Scientist: The target is a DUF115 domain-containing protein from the TACK group: MAQALVEEYRFGRIVIEGKAYERDVIVTPSGVLSPWWRKEGHLLTLEDLEEAAEAQVDCVVIGTGYSGMMEVLDDVVERFRKKGVKVYIADTRKAVEIYNQLVQKGAKVLAAFHLTC

The starting design is a 94-residue minibinder: SKKKFYDLMLFFHNNVVDEDPKFKKEYKKVYRRASAKGTKESAEETVEIIKKRLRYVAKNGKTKEDRKKAQEFLDFLENEYEEAVDLMLAWIRK

What is the site like?

Colleague: It is mostly loops. The target offers nonpolar surface at F11, Y66, M69 and C117, among polar and charged residues such as R10, H42, S67, E71 and R93. Every structure and binding effect here is a computational prediction, not a measurement.

Scientist: The first candidate is R32E/K94L, in the binder's helix 2 and tail. The start has no reliable pose to show their contacts. Is affinity expected to increase?

Colleague: No, a decrease is expected. The pose stays uncertain, so contacts cannot explain why.

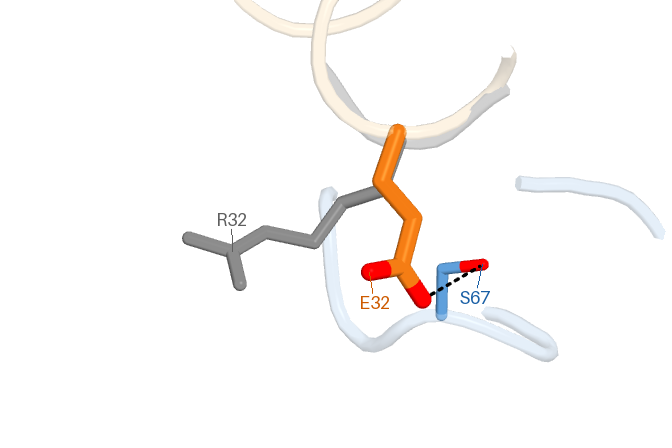
R32E near target S67, with the old binder overlaid on the new pose; old side chains are gray, new ones orange and target residues blue. Here and below, any dashes link polar atoms that lie close in one sampled model; the description keeps to bonds found in a majority of the models.

Scientist: Where does A90D, in helix 5, land relative to that starting baseline?

Colleague: On par, as predicted binding goes. The aspartate makes no lasting target contact, which may be why. The baseline stays.

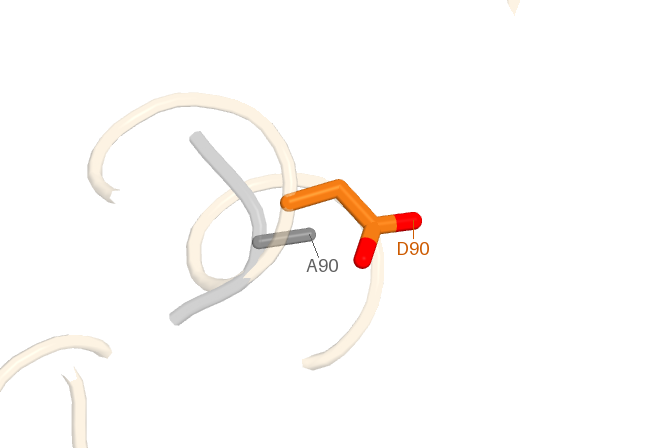
A90D, with no target residue close enough to draw.

Scientist: Is R32K/S35N, both in helix 2, favourable for binding?

Colleague: No, it is predicted to be unfavourable, with no dependable pose to supply a reason.

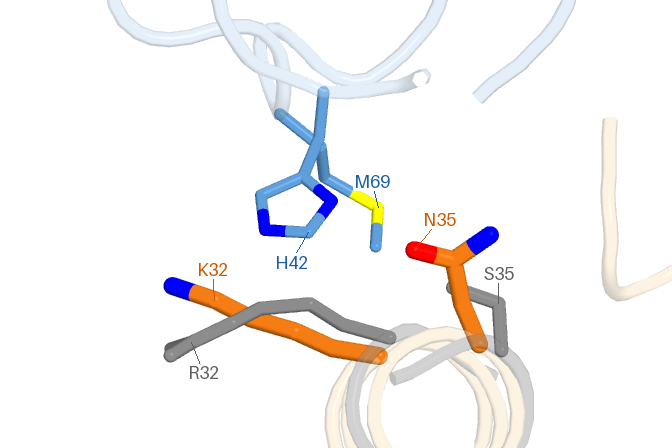
R32K/S35N near target H42 and M69, with the old binder overlaid.

Scientist: Is binding diminished with R32K alone?

Colleague: Yes, predicted binding is diminished, and the pose remains unresolved. Lysine keeps the charge, so arginine's reach or hydrogen bonding may matter.

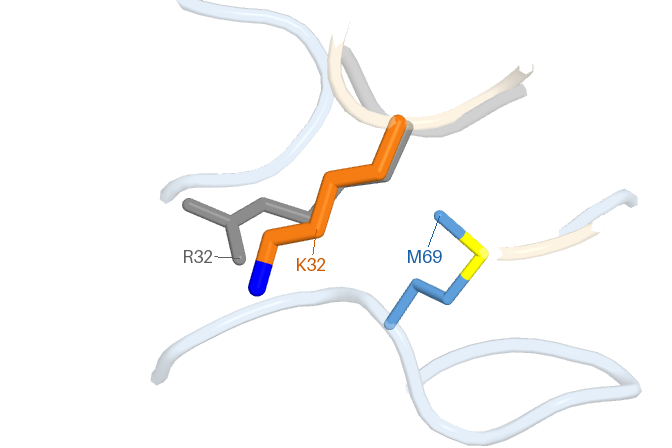
R32K near target M69, with the old binder overlaid.

Scientist: Up, down or flat: how does L10E, in helix 1, affect binding?

Colleague: Up, by a large predicted margin. The glutamate forms a salt bridge with target R10, hydrogen-bonds to the F11 backbone, and packs against R10, F11 and Y66. Leucine's side chain can make neither polar link, so these probably anchor the helix. This becomes the baseline.

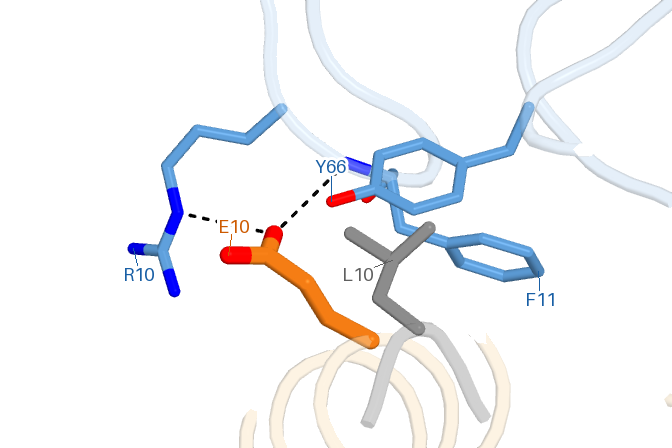
L10E near target R10, F11 and Y66, with the old binder overlaid.

Scientist: Binder K24, in helix 2, rests against target S67 and hydrogen-bonds to its backbone. Is K24T expected to increase affinity?

Colleague: No, a large decrease is expected. Threonine keeps no steady contact, probably because it is too short. Binder K2 also loses its salt bridge to target E22, and binder Y6 leaves target F11 and G12.

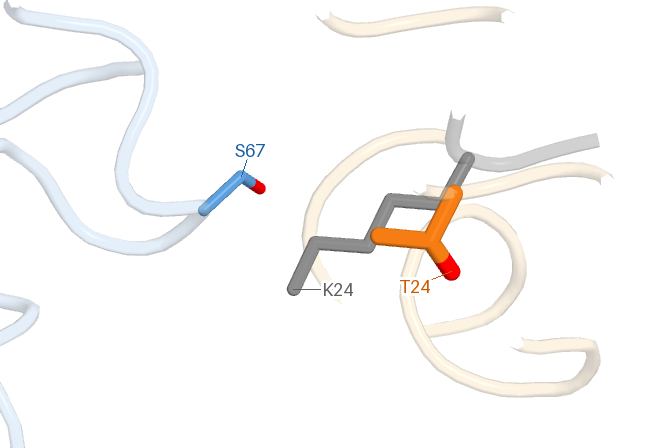
K24T near target S67.

Scientist: Binder N14, in helix 1, packs against target Y66 and hydrogen-bonds to it and R93. Where does N14I land?

Colleague: Below the baseline in the predictions. Isoleucine touches target F11 and Y66 without those bonds. Hydrogen bonds appear elsewhere, but the same binder K2 and Y6 contacts disappear. A branched, nonpolar side chain may fit poorly here.

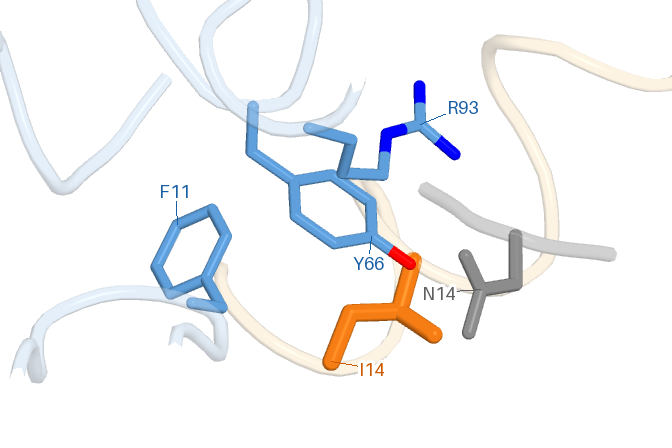
N14I near target F11, Y66 and R93.

Scientist: Binder D18, in helix 1, hydrogen-bonds to target S67 and pairs with R93, while binder K24 holds the S67 backbone. Is D18F/K24R favourable?

Colleague: No, it is modelled as strongly unfavourable, and the pose becomes uncertain. Disrupting those polar links is a plausible cause, though the two swaps cannot be separated.

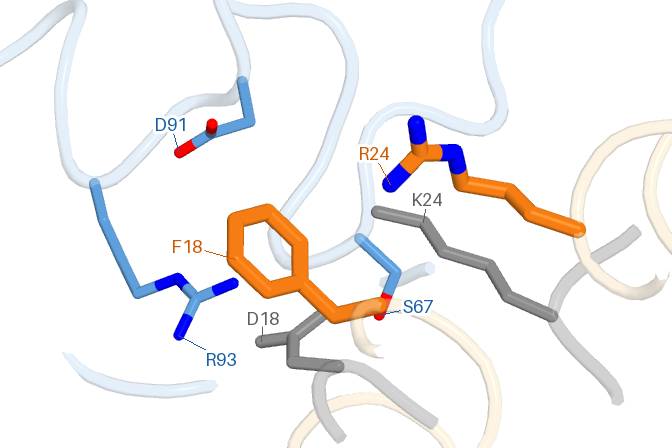
D18F/K24R near target S67, D91 and R93.

Scientist: Binder W91, in helix 5, lies against target F11, T116 and C117. The binder's terminal K94 touches target W37 and makes a backbone hydrogen bond to R38. Does W91I/K94Q diminish binding?

Colleague: No, predicted binding is enhanced, and both swaps join the baseline. Isoleucine keeps all three partners, while glutamine keeps the backbone bond and adds a hydrogen bond to target T116. Binder Y6 now reaches T116 too. Reduced bulk, the added bond or both could help.

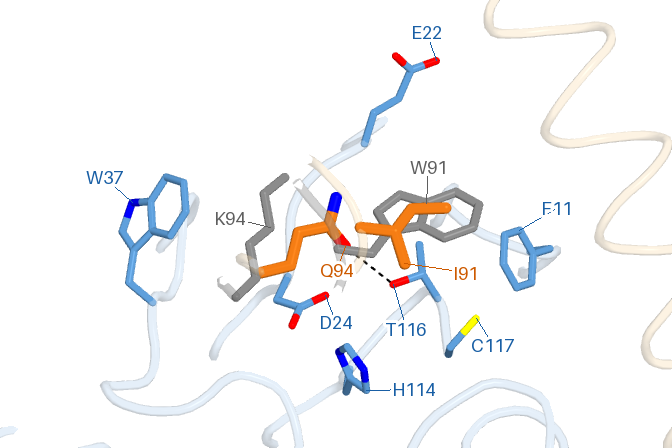
W91I/K94Q near target F11, W37, T116 and C117.

Scientist: Binder D18 holds target S67 and R93, and binder I91 covers target F11, T116 and C117. Up, down or flat for D18F/I91F?

Colleague: Down, the predictions say. Binder F91 keeps the same partners, but F18 merely leans on target S67, without the hydrogen bond or salt bridge. Despite gains elsewhere, binder E10 also loses its bond to the target backbone. Both candidates containing D18F fare worse, suggesting the aspartate matters, though neither isolates it.

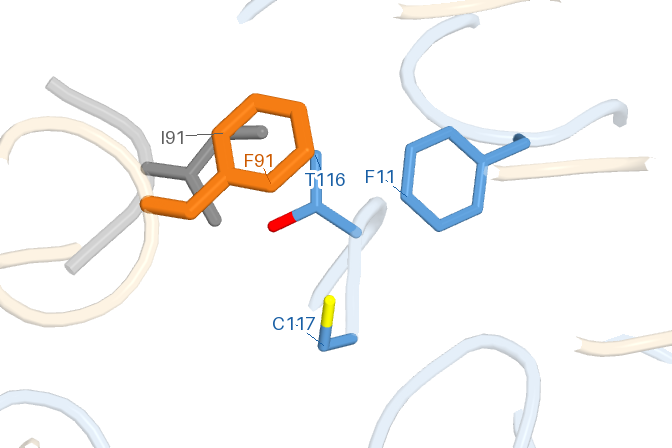
I91F near target F11, T116 and C117.

Scientist: Binder D7, in helix 1, forms a salt bridge with target R10. Binder R32 touches target H42 and E71 and bonds to the M69 backbone. Should D7H/R32Q increase affinity?

Colleague: No change is expected, so the baseline stands. Histidine only grazes target R10, while glutamine keeps the backbone bond. That salt bridge may be dispensable.

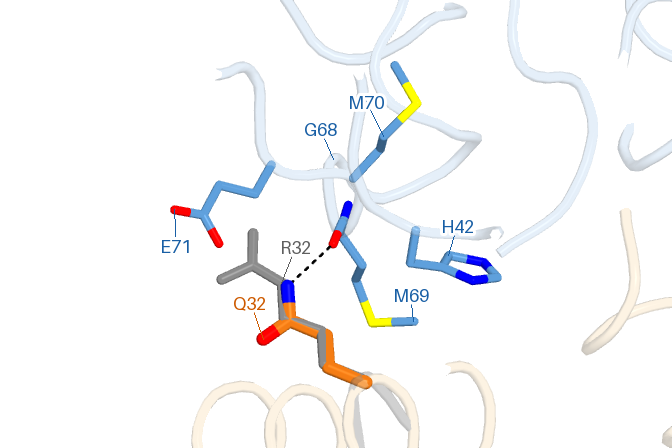
R32Q near target H42, M69 and E71.

Scientist: In helix 1, binder Y6 covers target F11, G12 and T116, and binder E10 engages target R10, F11 and Y66. Where does Y6F/E10R land?

Colleague: Far below the baseline in predicted binding. Phenylalanine loses target T116, the new arginine touches only Y66, and binder D7 loses its salt bridge. Repulsion from the target's R10 seems likely, although Y6F may contribute.

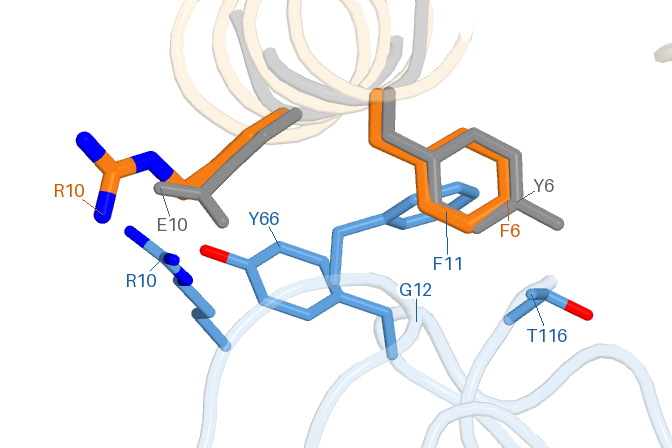
Y6F/E10R near target R10, F11, G12, Y66 and T116.

Scientist: Binder M9, in helix 1, meets target F11. Binder S35 sits against target H42 and bonds to its backbone. Is M9V/S35Q favourable?

Colleague: No, the computed effect is unfavourable. Both positions keep their packing partners, but that bond goes. Binder H13 also loses target F11 and C117, and binder D18 its bond to target S67. Either size change might unseat the helices.

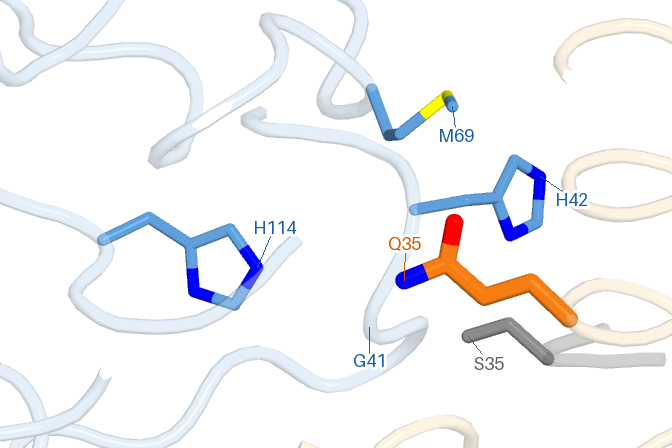
S35Q near target G41, H42, M69 and H114.

Scientist: In helix 2, binder Y27 and Y31 both touch target M69, and Y31 also meets target C117. Is binding diminished by Y27M/Y31F?

Colleague: No, it is predicted to be about the same, and the baseline holds. Those contacts persist, phenylalanine adds target H42, and binder R32 shifts to target E40 and L43. Neither tyrosine hydroxyl seems essential.

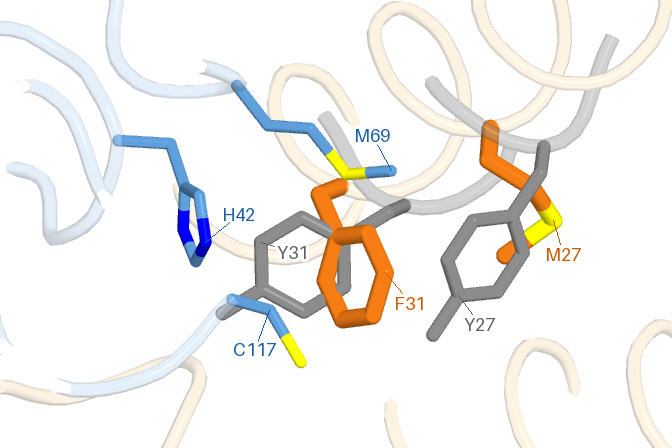
Y27M/Y31F near target H42, M69 and C117.

Scientist: Binder E10 pairs with target R10, bonds to the F11 backbone and touches Y66. Up, down or flat for E10D?

Colleague: Predicted binding goes down. Aspartate keeps its target F11 contacts and hydrogen-bonds to Y66, but loses R10. One methylene shorter, it apparently cannot reach both the backbone and the arginine.

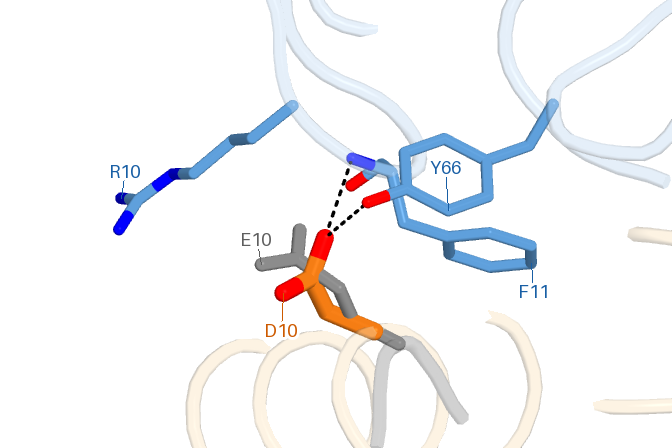
E10D near target R10, F11 and Y66.

Scientist: Binder N14 hydrogen-bonds to target Y66 and R93, and binder Y27 touches target M69. Is N14K/Y27M expected to increase affinity?

Colleague: Yes, an increase is expected, and both swaps enter the baseline. Lysine lies against target Y66 without either bond, and methionine only brushes M69, so local contacts do not explain the gain. Some contacts elsewhere are lost, but helix 2 may sit better: binder R32 gains a salt bridge with target E71, and binder Y31 and S35 reach target H42 and G41, respectively.

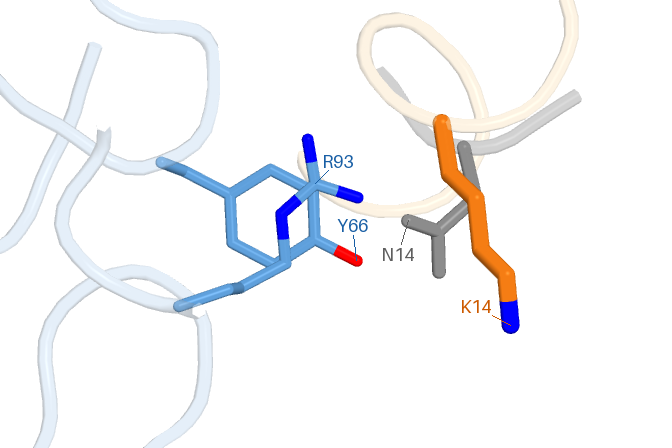
N14K near target Y66 and R93.

Scientist: Binder Y6 packs against target F11, G12 and T116. Where does Y6V land?

Colleague: On par in the predictions, so it is not carried forward. Valine retains only target F11, and binder E10 and K24 lose their bonds to the target backbone. A new bond from E10 to target Y66 may compensate.

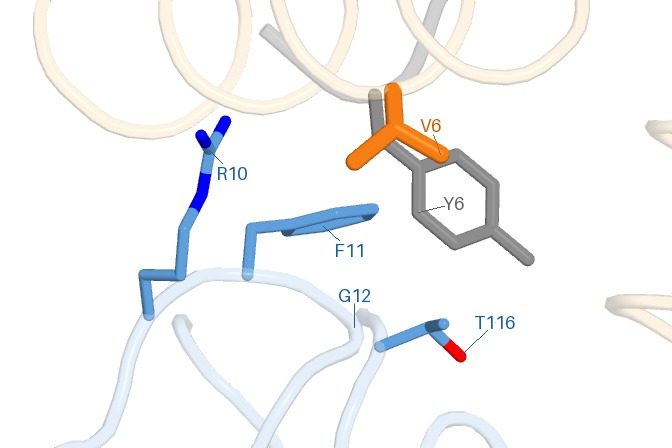
Y6V near target R10, F11, G12 and T116.

Scientist: Which candidate is best overall?

Colleague: L10E/N14K/Y27M/W91I/K94Q, which has a confidently modelled interface and ranks far above the start: SKKKFYDLMEFFHKNVVDEDPKFKKEMKKVYRRASAKGTKESAEETVEIIKKRLRYVAKNGKTKEDRKKAQEFLDFLENEYEEAVDLMLAIIRQ

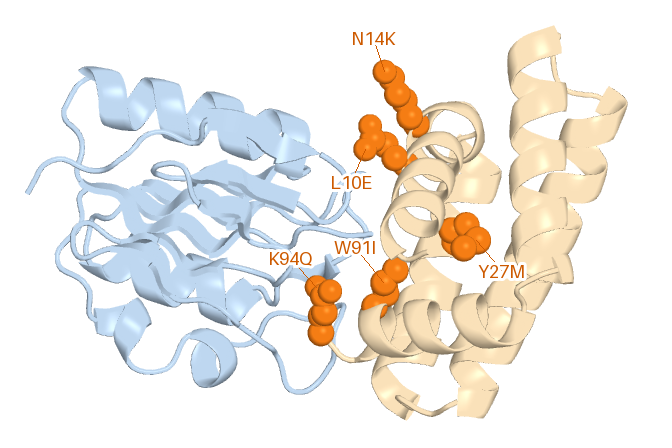
The final complex, with the target pale blue, the binder pale orange and the swapped side chains as orange spheres.

Scientist: What does this target want from a binder?

Colleague: The predictions favour glutamate at binder position 10, spanning target R10 and the F11 backbone, and lysine at 24, reaching the target S67 backbone. Paired swaps suggest keeping aspartate at 18 for target S67 and R93, and a small serine at 35 beside target H42. Binder positions 6, 9, 13, 31 and 91 supply rings or nonpolar side chains around target F11, M69 and C117, with some latitude at 6 and 31. Binder I91 with Q94, and K14 with M27, are favoured as pairs.

The predictions argue against shortening binder residues 10 or 24 and against isoleucine at 14. With less certainty about individual blame, they also disfavour a positive charge at 10 and phenylalanine at 18.